User: The target is a type I restriction modification DNA specificity domain-containing protein from Eubacteriales: MKIGDICSYASKSAIKAGEAVDGAEYMFFTSSSDENKRYSDYQIDGEGIIMGTGGNATLHYYSGKFAVSTDCVVLQPDKNVECKYLYYFFKANMKVLEAGFKGAGLKHTNKNYINDIEINVIPNIEEQKETIALFDKLQKIIDGRQAELKELDELIKARFVEMFGDPIANPMGWSTERLESACKIIVDCPHSTPNYTTENTGYMCIRTSIVKKNHILWDEIEYIFEEEFNKRIQRKQPEKGDVIYTREGAILGIAAIIDRECNVALGQRSMLLSPDTEKCTSEFLSYAMNCQSFLDNALRGQSGSASPHINVGDIKAFEMIIPPIEMQREFSAFTKQVDKSKAVVQAAHVITRNSHSRRKQKCRILNF

The starting minibinder is: MIEEIEELGIDEETLRLALEAVEEMPDEFIIKLAEIVANIVENIDDEELKKLLKEALKEGKEDPEKARETLRELIKAAS

Backbone model:
């Protein structure tokens, strides 16, 4: 059966996304994943699935009084389909929603595409409610997992400050060096825009969107073809132990470690820092540069800038504390030990998931 | 979201790393890890098992060796 056979749409909104009102009473959904916007009135009092129609696929569920922007649609299913069951169907199949976004500039989807989406099996209401209850619990587990992993990351940050102090205030009086002197080499990224592909060519290219504080989202890696890869690595091929530093745009002033052997090149708006391992470790360098005080200091001359950036020369001139290398190696060992302990968190989640496994196998809404 | 939970399997290497972490982590940090795990097991859908794990992990807050023992057993049960 098709979504258009089992759903109707709420009345079209006339409220523009920019009309959000901070601190207002009602939820306000726009064509974004953001759920923090509010509005002073509501358009819908009930259940709805909110889909953004511009940019990329976005999906929300709400039950209560809410408003949406002009670039959203609100689906409301027929009496035999629970709204939250259908929400979980879409949430598990976001790639199907994304495939409907077309256009050269800002991509859009439409109701005709959404209506033609197929859903093969809708169980009775009781089975739908059992599925909802299971996925509500699984969603709570997912939300809690990120908080738990964040707690482990906070242990590493706390250990850094305990061992070395703040890297800018330098309360322990460590010697300092220019970043350029603490590295064997610092290489700017090539200025050209990479021709990214999702096809695994064997030649990785790191877009800044996957650069996070102290790590890279390797599961989101994109590729380039060999000819472009060879051009991008001419000055230096990035290697395990090198640090990527972002220097421009929305993802600014973030360091991450290349923590594995791979054929990888940098995309745009970043630099490669290859530490001198007699002076500093990769982990020390990355965690020091990711301290908020370090970023604040790096941006001091950027106040009032509409498009913040850090010049290559200013990056090379960063003043780095250089504690004894053996203390830095102790810190590096600690970071690796904490990273291993994330496996303990995974094991605990497996036990929790297994307590639900019988119900999850029955539910099978992931079966296409 | 649902795929994320279903992809949280534990293979032999993850099992080995988890056991190594429990043995190698200092006492002050193993207690903190046990606190984190206690929050995770709150979501277990078996009231008898949940009660037993919470009590064992609670005792580990003041006894690092008991915390290691409880975590070690939990990790092995996940395999």
């Amino acid at each position: 059966m098709k979504i258009g056979d089992i759903c109707s749409y709420a009345s079209k909104s006339a409220i523009k996304a920019g009309e959000a009102v901070d601190g207002a009473e009602y939820m306000f959904f726009t064509s974004s994943s953001d759920e923090n916007k509010r509005y002073s009135d509501y358009q819908i009092d009930g259940e709805g699935i909110i889909m953004g129609t511009g940019g990329n696929a976005t999906l929300h569920y709400y039950s209560g009084k809410f408003a949406v922007s002009t670039d959203c649609v609100v689906l409301q299913p027929d009496k035999n389909v629970e709204c939250k069951y259908l929400y979980y169907f879409f949430k598990a199949n976001m790639k199907v929603l994304e495939a409907g976004f077309k256009g050269a500039g800002l991509k859009h989807t439409n109701k005709n595409y959404i209506n033609d989406i197929e859903i093969n099996v809708i169980p009775n209401i009781e089975e739908q409610k059992e599925t909802i209850a299971l996925f509500d619990k699984l969603q709570k587990i997912i939300d809690g997992r990120q908080a738990e992993l964040k707690e482990l990351d906070e242990l590493i940050k706390a250990r850094f400050v305990e061992m070395f102090g703040d890297p800018i205030a330098n309360p322990m009086g460590w010697s300092t060096e220019r970043l350029e002197s603490a590295c064997k080499i610092i290489v700017d990224c090539p200025h050209s825009t990479p021709n990214y592909t999702t096809e695994n060519t064997g030649y990785m290219c790191i877009r800044t969107s996957i650069v996070k504080k102290n790590h890279i989202l390797w599961d989101e890696i994109e590729y380039i073809f060999e000819e472009e890869f060879n051009k991008r690595i001419q000055r230096k091929q990035p290697e395990k132990g090198d640090v990527i530093y972002t220097r421009e745009g929305a993802i600014l002033g973030i360091a991450a470690i290349i923590d594995r052997e791979c054929n990888v090149a940098l995309g745009q708006r970043s630099m490669l820092l290859s530490p001198d391992t007699e002076k500093c470790t990769s982990e020390f360098l990355s965690y020091a540069m990711n301290c908020q005080s370090f970023l604040d200091n790096a941006l001091r001359g950027q106040s009032g800038s509409a498009s913040p950036h850090i010049n290559v020369g200013d990056i090379k001139a960063f003043e780095m504390i250089i504690p004894p290398i053996e203390m830095q190696r102790e810190f590096s060992a600690f970071t690796k030990q904490v990273d291993k302990s994330k496996a303990v968190v995974q094991a605990a989640h497996v036990i929790t998931r297994n307590s639900h496994s019988r119900r999850k196998q029955k539910c099978r809404i992931l079966n296409f | 979201m649902i795929e994320e939970i279903e992809e949280l399997g534990i293979d032999e290497e993850t099992l080995r790393l988890a056991l190594e972490a429990v043995e190698e982590m200092p006492d002050e940090f193993i207690i903190k890890l046990a606190e984190i795990v206690a929050n995770i097991v709150e979501n277990i859908d078996d009231e008898e098992l949940k009660k037993l794990l919470k009590e064992a992990l609670k005792e580990g807050k003041e006894d690092p060796e008991k915390a290691r023992e409880t975590l070690r057993e939990l990790i092995k049960a996940a395999s």

Where does it sit?

Reply: Mainly along the target's helical stretches F135–L155 and F334–K360. Structures and binding outcomes here are all predictions from a modeled interface, not measurements. Residues numbered up to 79 are the binder's, and higher ones are the target's. Each mutant is made from and compared with the parent sequence, the best design so far.

User: Binder I75, in helix 5, rests on target V344. Is I75V affinity-enhancing, affinity-reducing or neutral?

Reply: Affinity-enhancing in the prediction, so it enters the parent sequence. Valine still touches V344, and the contacts don't explain the gain.

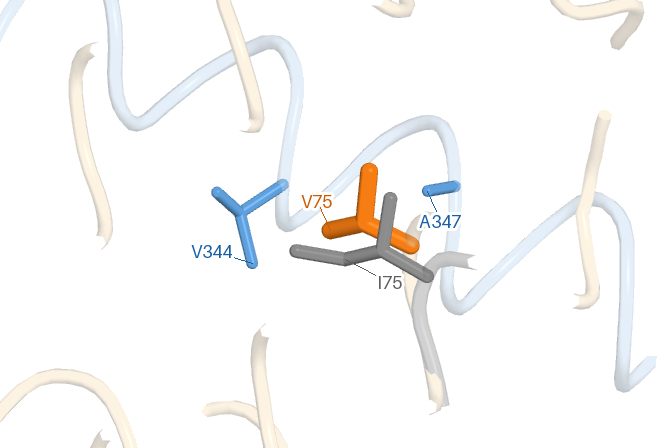
I75V beside target V344 and A347, with the old side chain gray, the new one orange and target residues blue. Each close-up shows one of several predicted models, with close polar atoms joined by dashes; the text counts only contacts that most of the models share.

User: E6 grazes target R353, L8 grazes V350 and R353, and V37 grazes V344 and A348. Are E6N, L8Y and V37L favorable together?

Reply: No, they are predicted to be strongly unfavorable and are dropped. Y8 makes a backbone hydrogen bond to N354, and L37 meets V345 and A348. Binder L33 and I40 lose contacts, so the added bulk may displace helix 3.

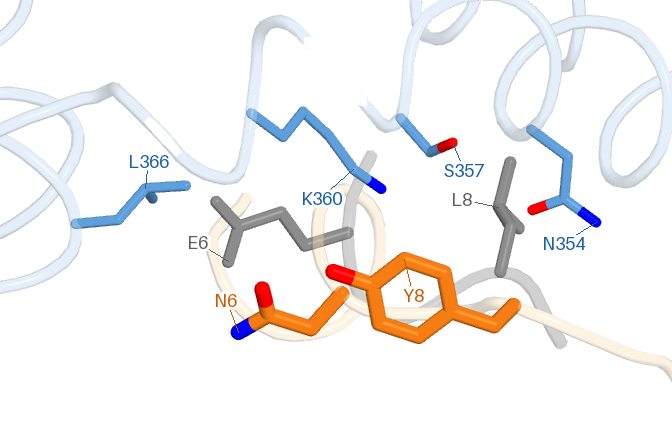
L8Y and E6N near target N354, K360 and L366, with the old binder overlaid on the new pose.

User: M1 touches target K91, M25 brushes V338, and D45 engages S355, H356 and R359. Do M1L, M25H and D45N strengthen or weaken binding?

Reply: They are predicted to weaken it greatly, leaving no reliable pose. Losing the D45 salt bridge to R359 may contribute, but no replacement is isolated. The parent sequence stays.

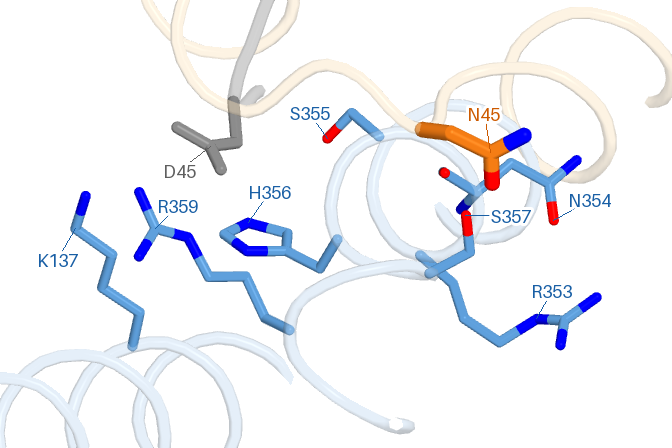
D45N overlaid on the earlier pose, near target S355, H356 and R359.

User: G9 skims target V350, E13 has no steady partner, A21 sits against K340 and S341, and F29 against R159 and F334. Is binding lost with G9L, E13A, A21V and F29E?

Reply: Yes, predicted binding declines sharply, and the mutant is discarded. Its placement is uncertain, though valine could crowd a tight spot and glutamate is a poor partner for aromatic F334.

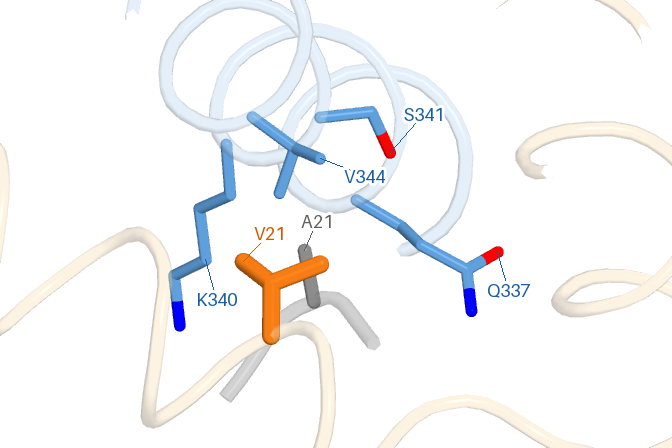
A21V beside target K340, S341 and V344.

User: K32 touches target L155, D45 pairs with R359, L71 brushes V344, and L74 covers A347, A348 and I351. Do K32E, D45L, L71F and L74M leave binding intact?

Reply: No, they severely impair modeled binding and are dropped. No dependable pose emerges. Removing D45's charge is again a suspect, as is disturbed helix 5 packing.

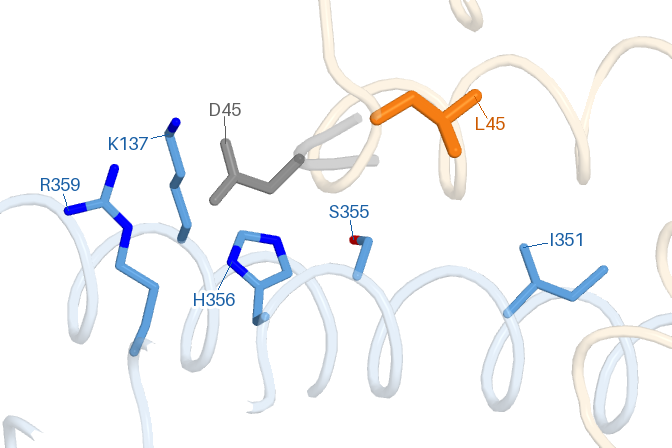
D45L overlaid on the earlier pose, near target S355, H356 and R359.

User: I2 grazes target A92, I5 now lacks a steady contact, G9 skims V350, and L17 leans on K340. Do I2F, I5L, G9T and L17W weaken or strengthen the grip?

Reply: They strengthen the predicted grip, and all are kept. F2 lies against K91, A92 and F135, and L5 makes a backbone hydrogen bond to K360, while T9 and W17 touch only lightly. The F2 ring plausibly covers more surface, but the gain belongs to the set.

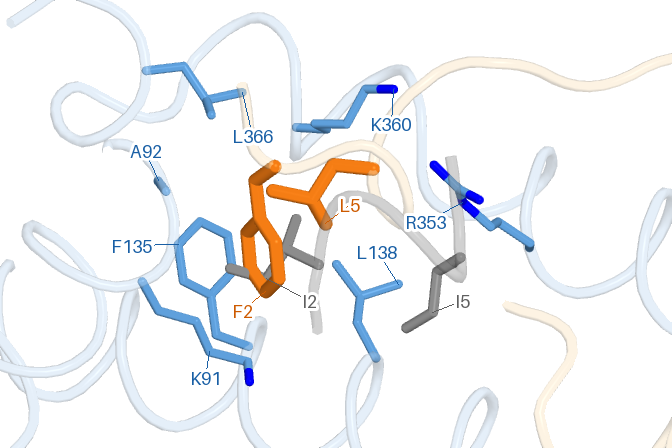
I5L and I2F near target K91, F135 and K360, with the old binder overlaid on the new pose.

User: A56, in helix 4, has no lasting target contact. How would you classify A56G?

Reply: As affinity-enhancing by prediction, and it is carried forward. Glycine has no steady contact either, but binder E3 gains I142, and E4 gains F135 and a salt bridge to K91. Any effect is presumably indirect.

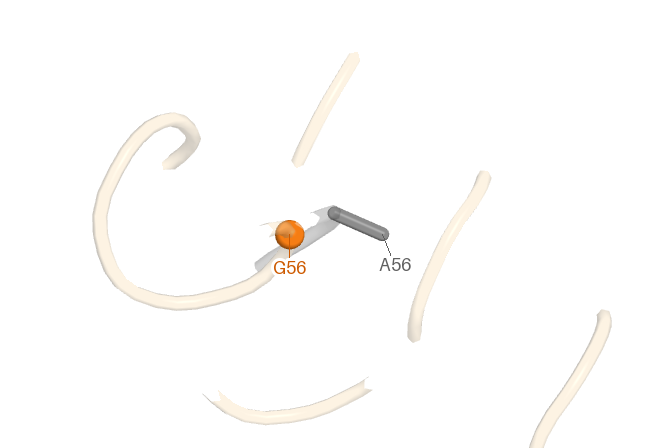
A56G, with no target residue close enough to draw.

User: F2 nestles among target Y88, K91, A92 and F135, A18 faces A343 and V344, and E20 pairs with K340. Are F2R, A18Y and E20V favorable?

Reply: No, the prediction is heavily unfavorable, so the parent sequence stands. R2 hydrogen-bonds to N93 and nearby target backbone, and Y18 meets S341 and V344, but V20 loses the salt bridge. The new bonds may not repay lost aromatic packing and charge pairing.

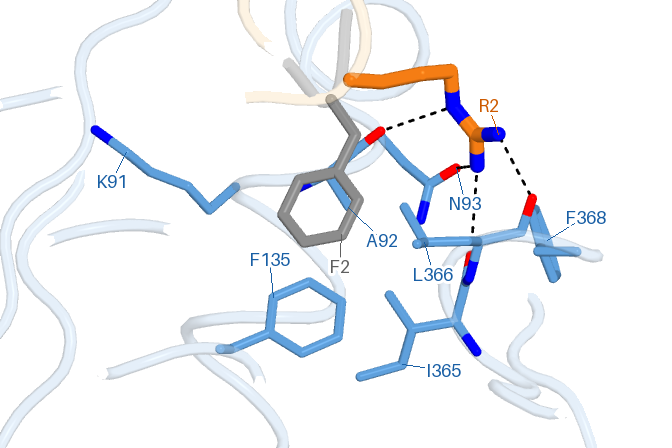
F2R among target A92, N93, F135 and L366.

User: K32 touches target L155, L33 touches S341 and V344, N43 meets I141 and H356, and L49 brushes I351. Do K32F, L33A, N43Y and L49Y strengthen or weaken binding?

Reply: They are predicted to weaken it substantially and are dropped. F32 adds L152 and Y43 adds K140, but A33 hardly reaches S341. A gap in the middle of the interface may outweigh those additions.

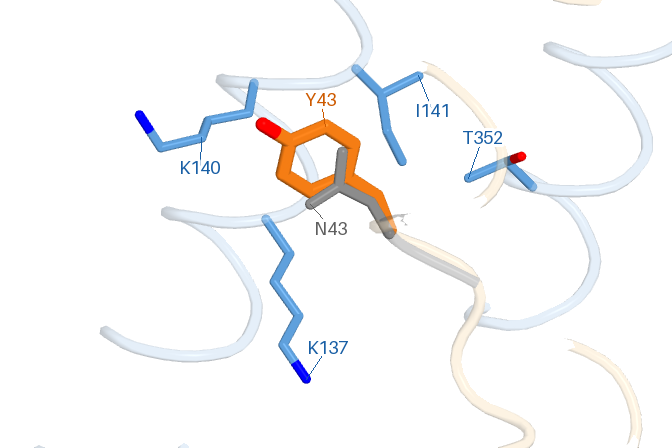
N43Y beside target K137, K140 and I141.

User: Loop residue I10 rests on target A347. Is binding lost with I10F?

Reply: No, predicted binding is about the same, and the parent sequence stays. F10 also rests on A347, suggesting that either hydrophobic side chain serves.

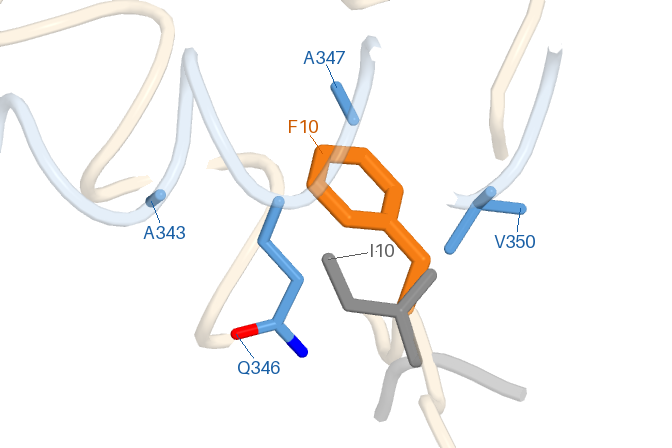
I10F beside target Q346, A347 and V350.

User: A21, in helix 2, fits against target K340 and S341. Does A21G leave binding intact?

Reply: No, it impairs computed binding, so alanine stays. G21 only grazes K340. The methyl group probably fills a small space and steadies the helix.

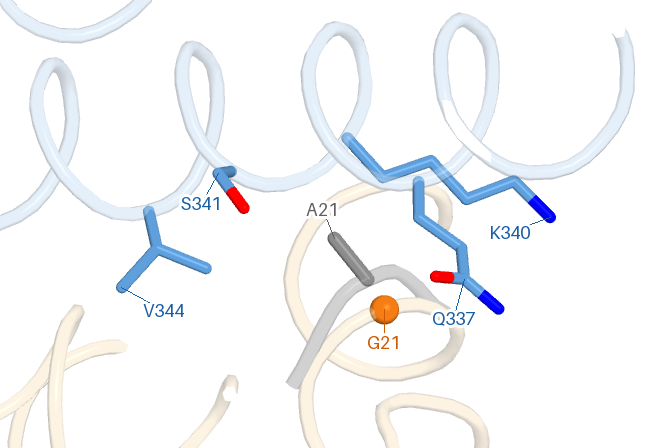
A21G facing target K340 and S341.

User: F29, in helix 3, spans target L155 and F334. Does F29L weaken or strengthen the grip?

Reply: It weakens the modeled grip and is not kept. L29 meets Q337 and V338 instead, suggesting that the ring's size and shape better suit F334.

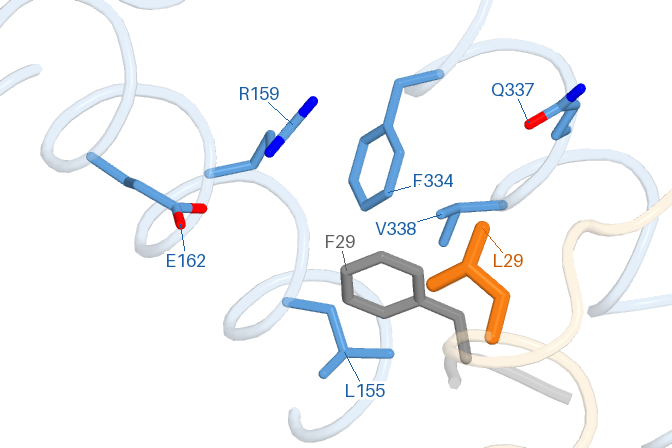
F29L among target L155, F334, Q337 and V338.

User: E6 has a backbone hydrogen bond to target K360, I10 touches A347, and N39 has no regular partner. How would you classify E6D, I10F and N39R together?

Reply: As predicted to enhance affinity, so all join the parent sequence. D6 forms a salt bridge with K360 and a backbone hydrogen bond to R353, R39 pairs with E151, and F10 stays on A347. Since I10F alone is neutral, the charge pairs are the likelier cause.

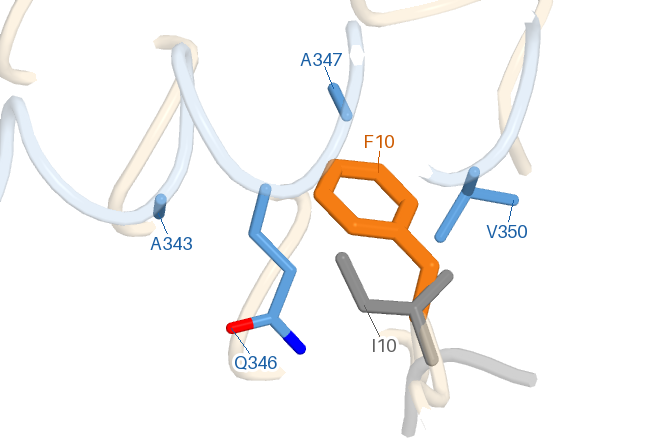
I10F near target A343, A347 and V350.

User: F2 now contacts target F135, L138, I142 and K360, L5 contacts I141, I142 and R353, and V37 skims V344 and A348. Are F2I, L5I and V37I favorable?

Reply: No, they are computed to be unfavorable and are dropped. I37 packs more fully, but I2 loses L138 and I142, and I5 loses I141. Thinner coverage of this hydrophobic patch may be responsible.

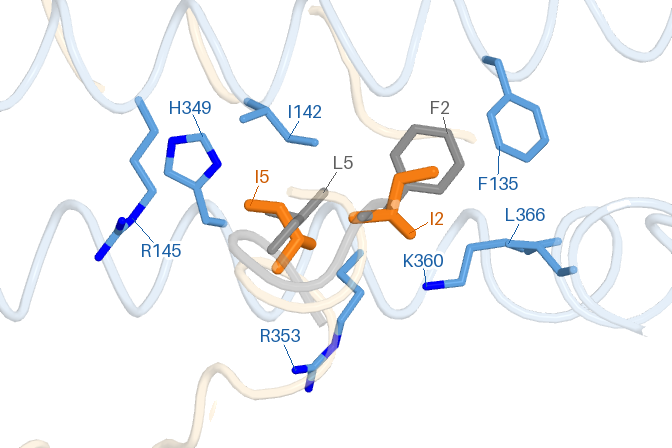
F2I and L5I near target F135, I142, R353 and K360.

User: Loop residue P26 brushes target Q337. Does P26S strengthen or weaken binding?

Reply: Neither; predicted binding stays about the same, and proline remains. Serine makes no steady contact, so the position seems peripheral.

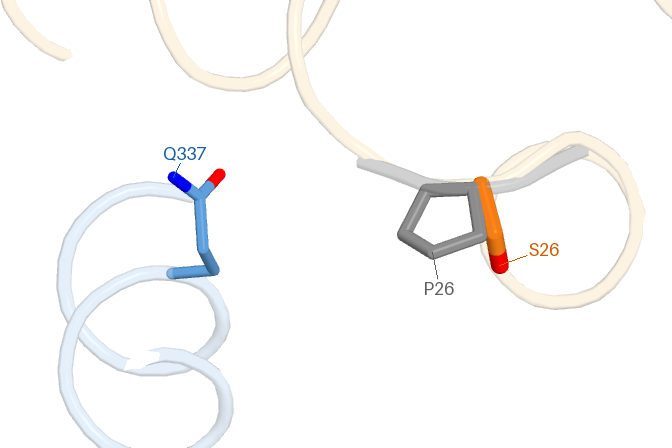
P26S beside target Q337.

User: Loop residue I44 lies on target I351 and T352. Is binding lost with I44S?

Reply: No, it is predicted to be roughly unchanged, and isoleucine remains. S44 keeps T352 and hydrogen-bonds to S355, perhaps offsetting the lost I351 contact.

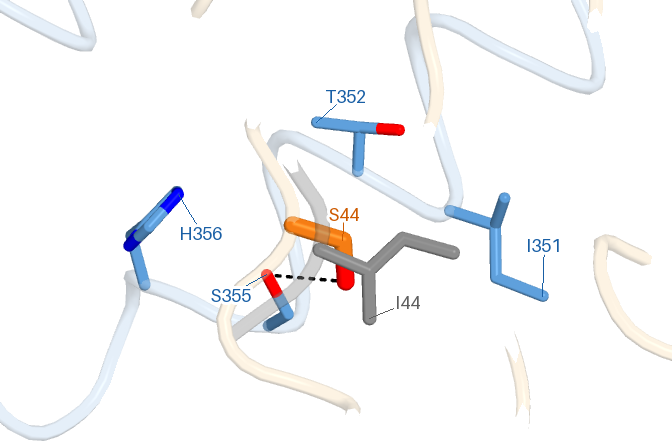
I44S beside target I351, T352 and S355.

User: Which design is best overall?

Reply: The one carrying I2F, I5L, E6D, G9T, I10F, L17W, N39R, A56G and I75V, predicted to bind far better than the start through a confidently modeled interface: MFEELDELTFDEETLRWALEAVEEMPDEFIIKLAEIVARIVENIDDEELKKLLKEGLKEGKEDPEKARETLRELVKAAS

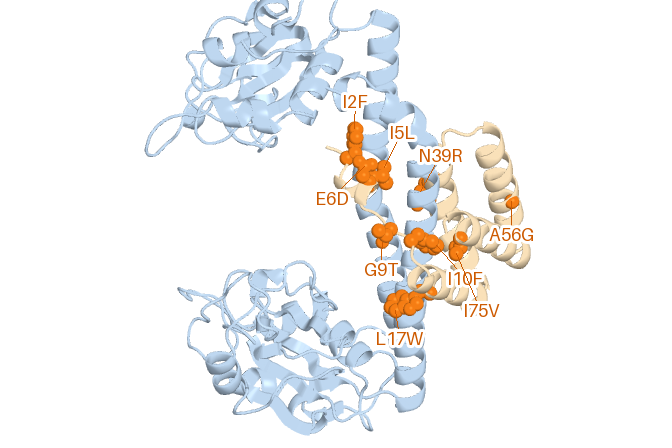
The final complex, with the target pale blue, the binder pale orange and changed side chains as orange spheres.

User: What does this target want from a binder?

Reply: The predictions favor hydrophobic coverage of its helices. Binder F2 and L5 cover the target's F135–I142 patch, aromatic F29 spans L155 and F334, and I36 lies against L152. L33, I40, L74 and V75 follow the V344–I351 face, while small alanines at 18 and 21 fit where helix 2 comes close.

Around that core they favor complementary charges: binder D6, E20 and D45 opposite target K360, K340 and R359, and binder R39 opposite E151. Position 10 tolerates isoleucine or phenylalanine, and 26 and 44 tolerate serine.

They argue against glycine at 21 and leucine at 29. Replacing F2, shrinking L33, enlarging A18 or A21, and removing the charge of E20 or D45 also look risky, though that evidence comes only from combined replacements.